# Design review of a minibinder for queuine tRNA-ribosyltransferase

This site asks a binder to cover exposed aromatic rings while also accommodating the positively charged arginines beside them. The target is queuine tRNA-ribosyltransferase from an unclassified Nitrososphaerota archaeon, possibly a single domain of it, and the binder has 65 residues. All structures and binding effects here are computed, and none is measured at the bench.

Target sequence: MDGEAKVRHTLDALFGQGVSRRLPRGIELERSRKNGRIKAVWHDGAVLCTLRPDGGIALSVRLAQMLLKSRRFAESCVEVSDEAAPFVASGRSVFCAHVTRCGTNVRAAADVAVVSRGRVIAVGRAALPHALVTSLDRGVAVRVRNGLKGGGGDGAR

Starting binder: QKTKEDIARDVVDWFIEQYKKNPSAIIKEEGADFVEYAKELPDDPEVQEFLKKVKKEGGEERLLR

In silico complex, binder last:
């Protein structure tokens, strides 16, 4: 299986069948010098995502915005209130109290996008699965890796 | 409808409750978020005193970088 086909299959497995159709043409693959494993996907001189050894994909905000055009990707998204959105866009984590909708594909440790008003404002990993995010009114829902406004944790996490 | 202060209170109240259970773990995991949210509550003396404590404990490691 060629490297681009592997990336597309992995995106579909993680985020929903067919989401990989939103991946732009002309992507470039960065491979580990140690074992040839695909580490990152580049497009137009920027990283779209990184592929972790655990099988997950750390999304960029840019790639998540492209994937959001797929209806299935909405189930890997967490939506936040307008009032919380500025904090999250600056890189603060999402708290359950501020979630207005949580996709059904959100599982603990899953890579997710955070959305406000139809726009991806952050990317990160879910701290809790869908059922708990939707039932709890306290605690962390998503640990943000990158916000739209450039804040947050390191991109490597 | 929540204000920015209301948003911050949700986070700060939760953080303080977790701190009582496991201070070192919660500072490590959530301290940076707490510091930023606590800035939205400048007129709350208990929160501001707690913020000083968190900064001291985290500043010896990483929060004040």
């Amino acid at each position: 299986m060629d490297g681009e086909a592997k990336v597309r299959h992995t995106l579909d497995a993680l985020f929903g069948q067919g989401v990989s159709r939103r991946l732009p043409r002309g992507i470039e693959l960065e491979r580990s010098r140690k074992n040839g494993r695909i580490k990152a996907v580049w497009h137009d001189g920027a990283v779209l995502c990184t592929l972790r050894p655990d099988g997950g994909i750390a999304l960029s905000v840019r790639l998540a915005q492209m994937l959001l055009k797929s209806r299935r990707f909405a189930e890997s998204c967490v939506e936040v209130s307008d009032e919380a959105a500025p904090f999250v866009a600056s890189g603060r984590s999402v708290f359950c109290a501020h979630v207005t909708r949580c996709g059904t594909n959100v599982r603990a440790a899953a890579d997710v996008a955070v959305v406000s008003r139809g726009r991806v404002i952050a990317v990160g990993r879910a701290a809790l699965p869908h059922a708990l995010v939707t039932s709890l009114d306290r605690g962390v829902a998503v640990r943000v890796r990158n916000g739209l406004k450039g804040g947050g944790g390191d991109g490597a996490r | 409808q929540k204000t920015k202060e209301d948003i911050a209170r949700d986070v700060v109240d939760w953080f303080i409750e977790q701190y009582k259970k496991n201070p070192s773990a919660i500072i490590k995991e959530e301290g940076a978020d707490f510091v930023e949210y606590a800035k939205e509550l400048p007129d709350d003396p208990e929160v501001q005193e707690f913020l000083k404590k968190v900064k001291k404990e985290g500043g010896e490691e990483r929060l004040l970088r």

The binder's first helix lies against the target's Phe87, Phe95 and His98 and reaches Arg138. Its second helix meets the target's Phe87, Arg92, Ser93 and Arg143. Each candidate makes replacements in the binder and is compared with the incumbent, the best design so far.

Candidate 1. I7R replaces a first-helix isoleucine that packs against the target's Glu83, Ala84, Phe87 and His98. The change is predicted to weaken binding greatly, and the starting design stays. No reliable bound arrangement emerges. Although Glu83 offers an opposite charge, the position probably needs a compact hydrocarbon more than a long, charged side chain.

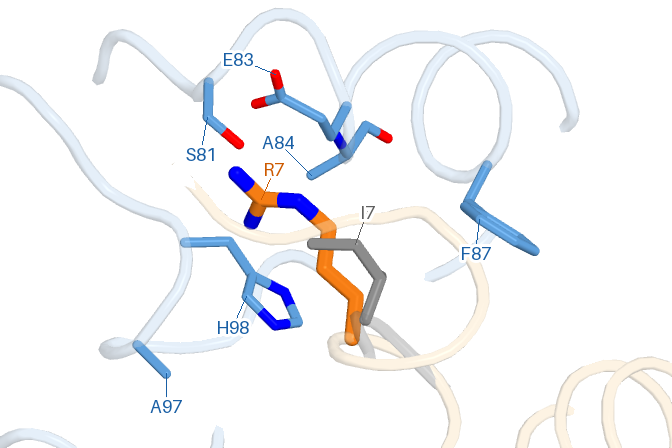
I7R overlaid on the earlier pose, with the old side chain gray, the new one orange, and target residues including Glu83, Ala84, Phe87 and His98 blue. In every panel, a dashed line is a polar contact in that particular model; the discussion ignores those that don't recur across predictions.

Candidate 2. Y37R exchanges the second-helix tyrosine that rests on the target's Phe87 and Arg92. This is a far poorer predicted binder and is dropped. Its position on the target cannot be settled. Arginine likely gives up the ring's broad packing face while bringing a positive charge close to Arg92.

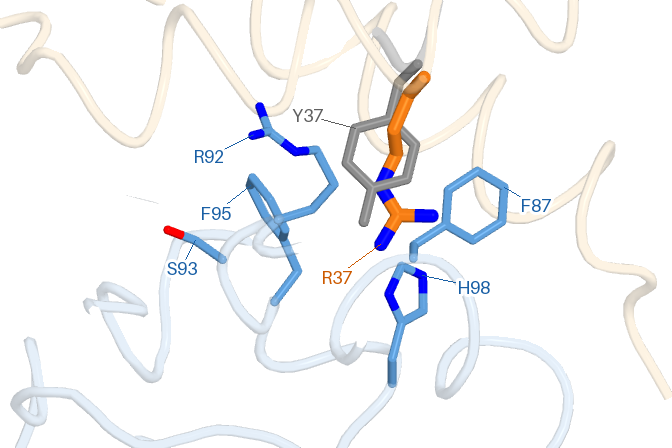
Y37R superimposed on the earlier pose, near the target's Phe87, Arg92 and Ser93.

Candidate 3. S24A removes a hydroxyl from a second-helix residue with no steady target contact. The replacement is predicted to strengthen binding, and this candidate becomes the incumbent. Ala24 also stays clear of the target, but the binder's Glu30 now packs against the target's Val140. Alanine favors helices more than serine does, so the benefit may come from a steadier second helix.

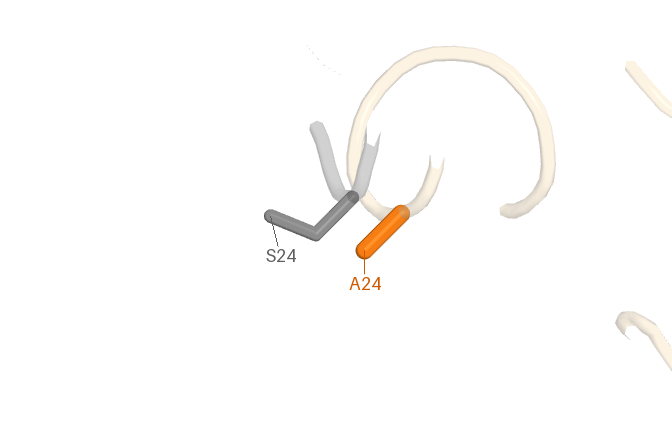
S24A, with no target residue near enough to be drawn.

Candidate 4. E30P, D33G and Y37K all fall in the second helix. Glu30 packs on the target's Val140 and forms a salt bridge with Arg143, Asp33 pairs with Arg92 and hydrogen-bonds to Ser93, and Tyr37 lies on Phe87 and Arg92. Predicted binding falls sharply, so the incumbent stands. No credible complex results. Lost acids, a lost ring and the helix-disrupting tendencies of proline and glycine could each contribute.

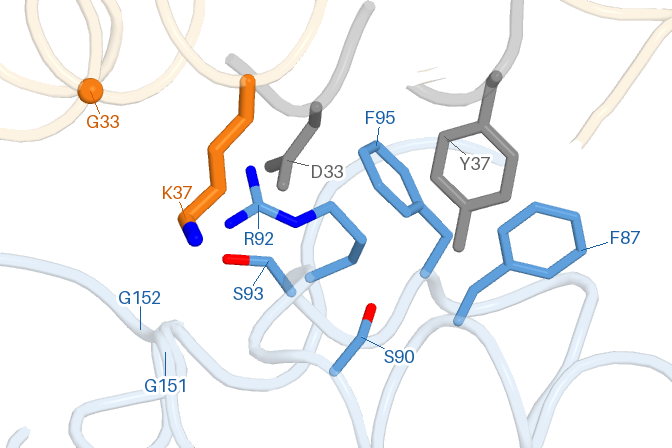
Y37K and D33G placed on the earlier pose, with the target's Phe87, Arg92, Ser93 and Phe95.

Candidate 5. T3S alters a loop residue without a steady contact, V11L enlarges a first-helix valine packed on the target's Phe95, and Y37K replaces the ring lying on Phe87 and Arg92. The combination is a much poorer predicted binder and is set aside. Its placement is uncertain. Lysine at 37 may repeat the charge problem suspected for arginine, although crowding by Leu11 cannot be excluded.

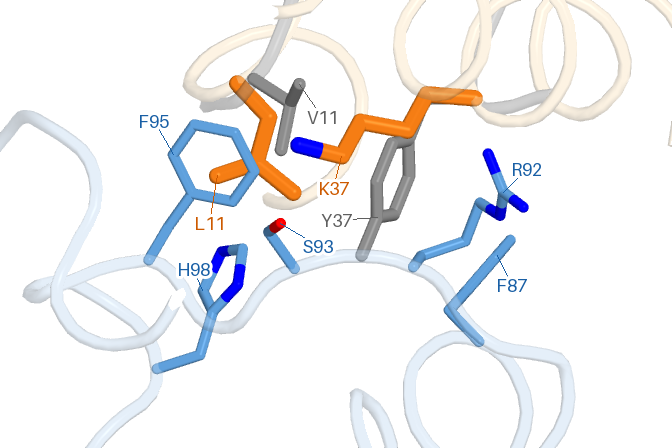
Y37K and V11L overlaid on the earlier pose, beside the target's Phe87, Arg92 and Phe95.

Candidate 6. P42K replaces a loop proline after the second helix that makes no lasting contact with the target. It is predicted to weaken binding substantially and is not kept. Lys42 makes no lasting contact either, so the interface offers no explanation. Proline's restricted backbone may help hold the binder's helices in position.

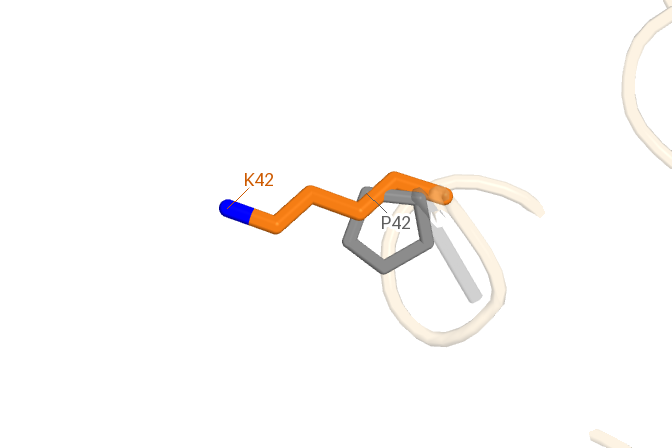
P42K, which has no target residue within drawing range.

Candidate 7. T3E changes the non-contacting loop threonine, while E36W and E40A replace second-helix glutamates that pack on the target's Arg92 and Phe87, respectively. The result is a far poorer predicted binder, leaving the incumbent in place. Trp36 and Ala40 keep the same partners, and Glu3 only grazes the target's Glu83. The binder's Tyr37 gains a hydrogen bond to the Ser93 backbone, while its Glu30 leaves Val140. Removing negative charge near Arg92 may be costly, but no single replacement can be blamed.

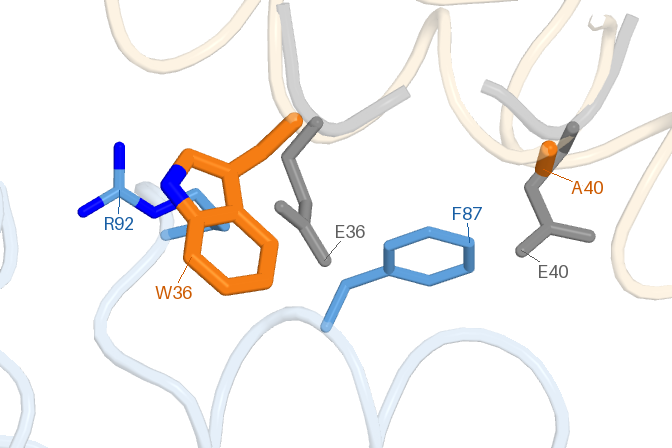
E36W and E40A with the target's Arg92 and Phe87.

Candidate 8. V11K replaces the valine on the target's Phe95, D13R reverses a first-helix charge that just brushes Arg138, and D33L removes the acid bonded to Arg92 and Ser93. Together they are predicted to weaken binding severely, and none is retained. The model finds no dependable docking. Plausibly the polarity is mismatched, with charge against a ring, hydrocarbon against polar partners, and arginine near arginine.

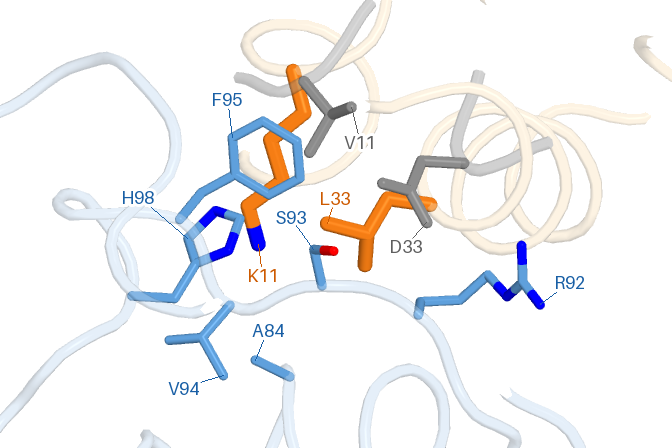
D33L and V11K set on the earlier pose, near the target's Arg92, Ser93 and Phe95.

Candidate 9. E40F puts an aromatic ring in place of the glutamate that packs on the target's Phe87. This is a poorer predicted binder, and the incumbent holds. Phe40 still contacts Phe87, while the binder's Glu30 loses its packing on Val140. Pairing rings brings no net benefit here, perhaps because glutamate already supplies enough contact and its charge suits the nearby basic surface.

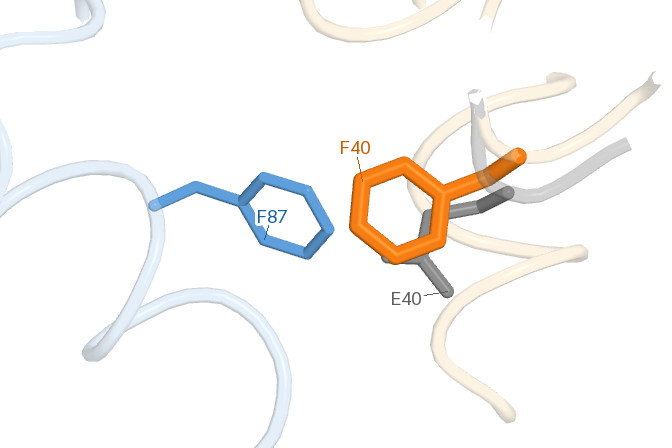
E40F beside the target's Phe87.

Candidate 10. Y37M substitutes a flexible, nonpolar chain for the tyrosine on the target's Phe87 and Arg92. The replacement is predicted to weaken binding, though less than arginine did against its own incumbent, and is discarded. Met37 keeps both partners, but the binder's Glu30 again leaves Val140. Hydrophobic bulk seems to preserve the arrangement, while a flat ring probably fits better.

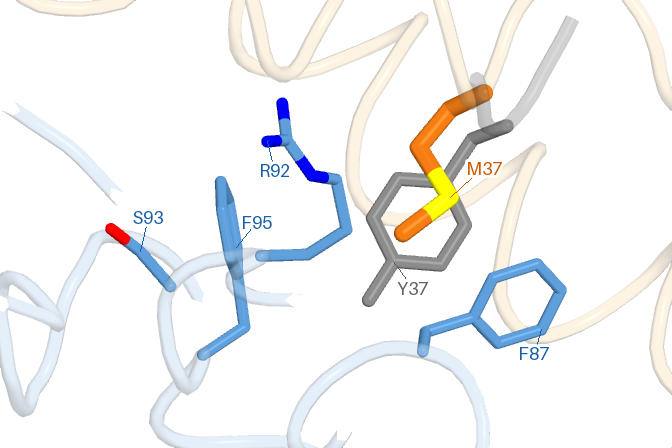
Y37M among the target's Phe87, Arg92, Ser93 and Phe95.

Candidate 11. D33Q lengthens and neutralizes the aspartate that forms a salt bridge with the target's Arg92 and hydrogen-bonds to Ser93 through both backbone and side chain. Predicted binding is much weaker, so Asp33 stays. Gln33 packs on Arg92, Ser93 and Phe95 and retains the backbone bond, but loses the salt bridge and the side-chain bond. Other contacts also disappear: binder Trp14 with Arg138, Glu30 with Val140, and Ala32 with Arg92. A short carboxylate appears to anchor this region in a way the longer amide cannot.

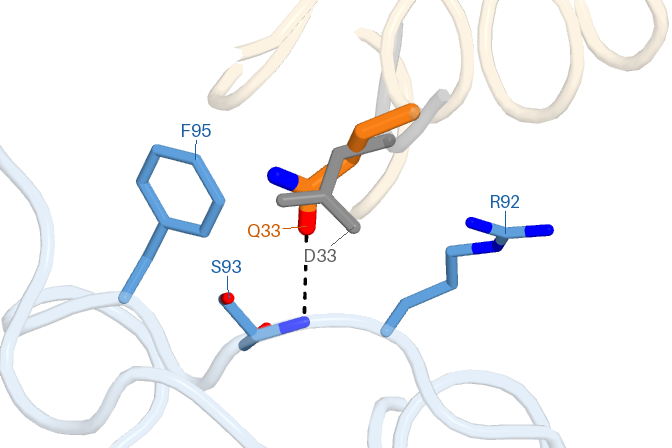
D33Q with the target's Arg92, Ser93 and Phe95.

Candidate 12. D10R replaces a first-helix aspartate that packs on the target's Ala97 and His98 and hydrogen-bonds to the latter. E30K reverses the charge that pairs with Arg143 beside Val140, and E40A shortens the side chain on Phe87. This much poorer predicted binder is not carried forward. It has no well-defined binding mode. The overall shift toward positive charge likely conflicts with the target's arginines, though the individual effects are unresolved.

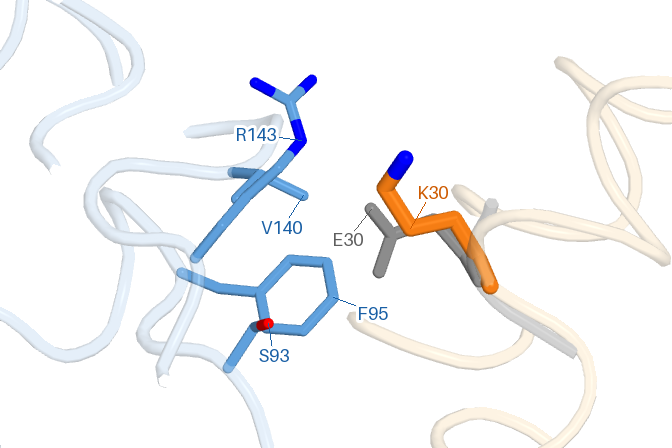
E30K superimposed on the earlier pose, near the target's Val140 and Arg143.

Candidate 13. I26A and F50L shrink residues in the second and third helices that have no steady target contact. A32P replaces a second-helix alanine whose backbone hydrogen-bonds to the target's Arg92. The set is predicted to strengthen binding and joins S24A in the new incumbent. Pro32 keeps the backbone bond, and Ala26 and Leu50 remain off the interface. The target's Arg143 gains a hydrogen bond with the backbone of binder Glu29 and a salt bridge with Asp33. The binder's Trp14 and Glu30 both stop packing on Val140, suggesting that contact is dispensable. The second helix may sit more favorably, but the credit belongs to the group.

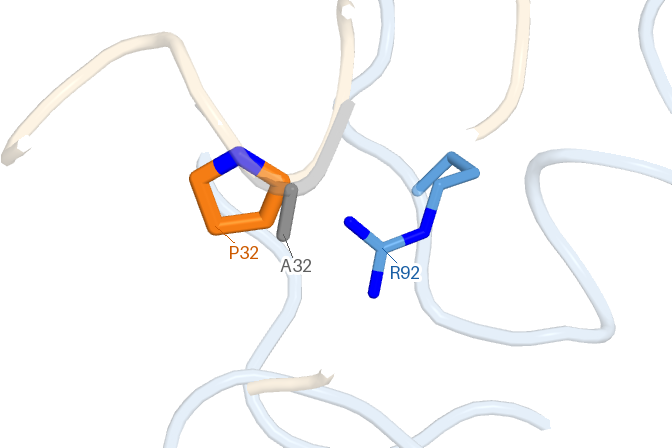
A32P next to the target's Arg92.

Candidate 14. K2F replaces a loop lysine that lightly touches the target's Glu83, Ala97 and His98. E36D shortens the acid on Arg92, and Y37R removes the ring on Phe87 and Arg92. Binding is predicted to weaken considerably, and the incumbent is unchanged. No trustworthy pose is obtained. Y37R could account for this, given its earlier result alone, so little is learned about the other replacements.

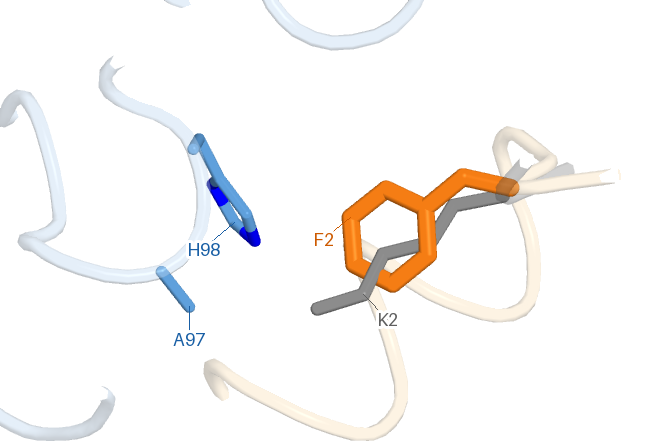
K2F overlaid on the earlier pose, beside the target's Ala97 and His98.

Candidate 15. E29P and E30F replace the second-helix glutamates that engage the target's Arg143, through a backbone hydrogen bond and a salt bridge, respectively. Y37Q replaces the tyrosine on Phe87 and Arg92. The candidate is a far poorer predicted binder and goes no further. Where it would sit is unclear. Lost charge pairing, lost aromatic packing and backbone strain from proline are all possible causes.

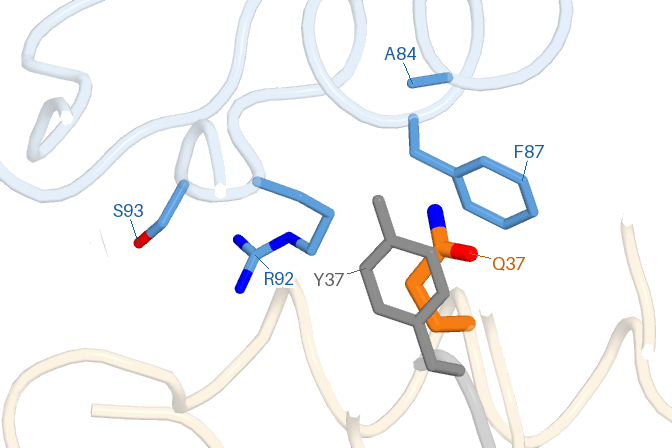
Y37Q placed on the earlier pose, with the target's Phe87, Arg92 and Ser93.

Candidate 16. I7Y enlarges the isoleucine that, in the incumbent, packs against the target's Glu83, Ala84 and His98. It is predicted to weaken binding greatly, so Ile7 remains. The complex cannot be modelled with confidence. Read alongside I7R, this suggests a snug space that accommodates neither a long charged chain nor a bulky ring.

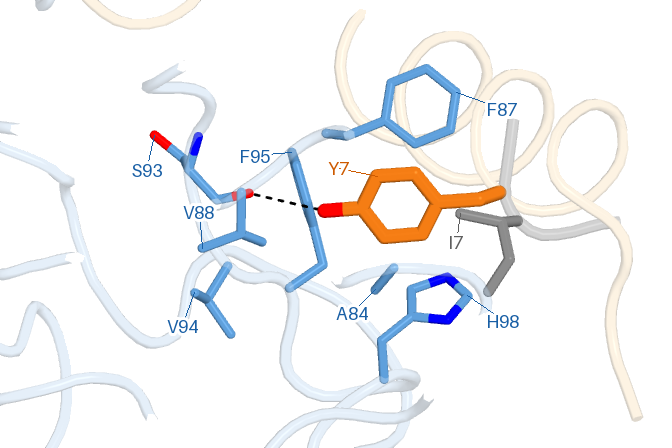
I7Y among the target's Ala84, Phe87, Phe95 and His98.

The best design is candidate 13, carrying S24A, I26A, A32P and F50L. It is a far better predicted binder than the start, with a confidently modelled interface.

Final binder: QKTKEDIARDVVDWFIEQYKKNPAAAIKEEGPDFVEYAKELPDDPEVQELLKKVKKEGGEERLLR

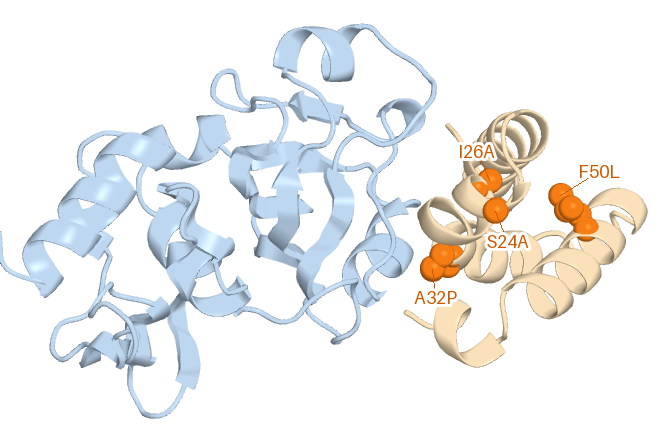
The final complex, with the target pale blue, the binder pale orange, and side chains that differ from the start as orange spheres.

For this target, the predictions favor a compact branched hydrocarbon at binder position 7, an aromatic ring at 37 against the target's Phe87 and Arg92, and a short acid at 33 serving Arg92, Ser93 and Arg143. Single replacements support each of these, as well as glutamate over phenylalanine at 40. The modelled interface also uses binder Val11 and Trp14 on Phe95, Lys4 on Phe87, Asp10 on His98, and Glu17, Glu30 and Glu36 on Arg138, Arg143 and Arg92, respectively, although none of these is tested alone.

The predictions disfavor extra bulk at 7, positive charge facing the arginines, and loss of the binder's loop residue Pro42. Both predicted gains leave the main contacting side chains intact, which favors preserving that face and adjusting the helices that support it.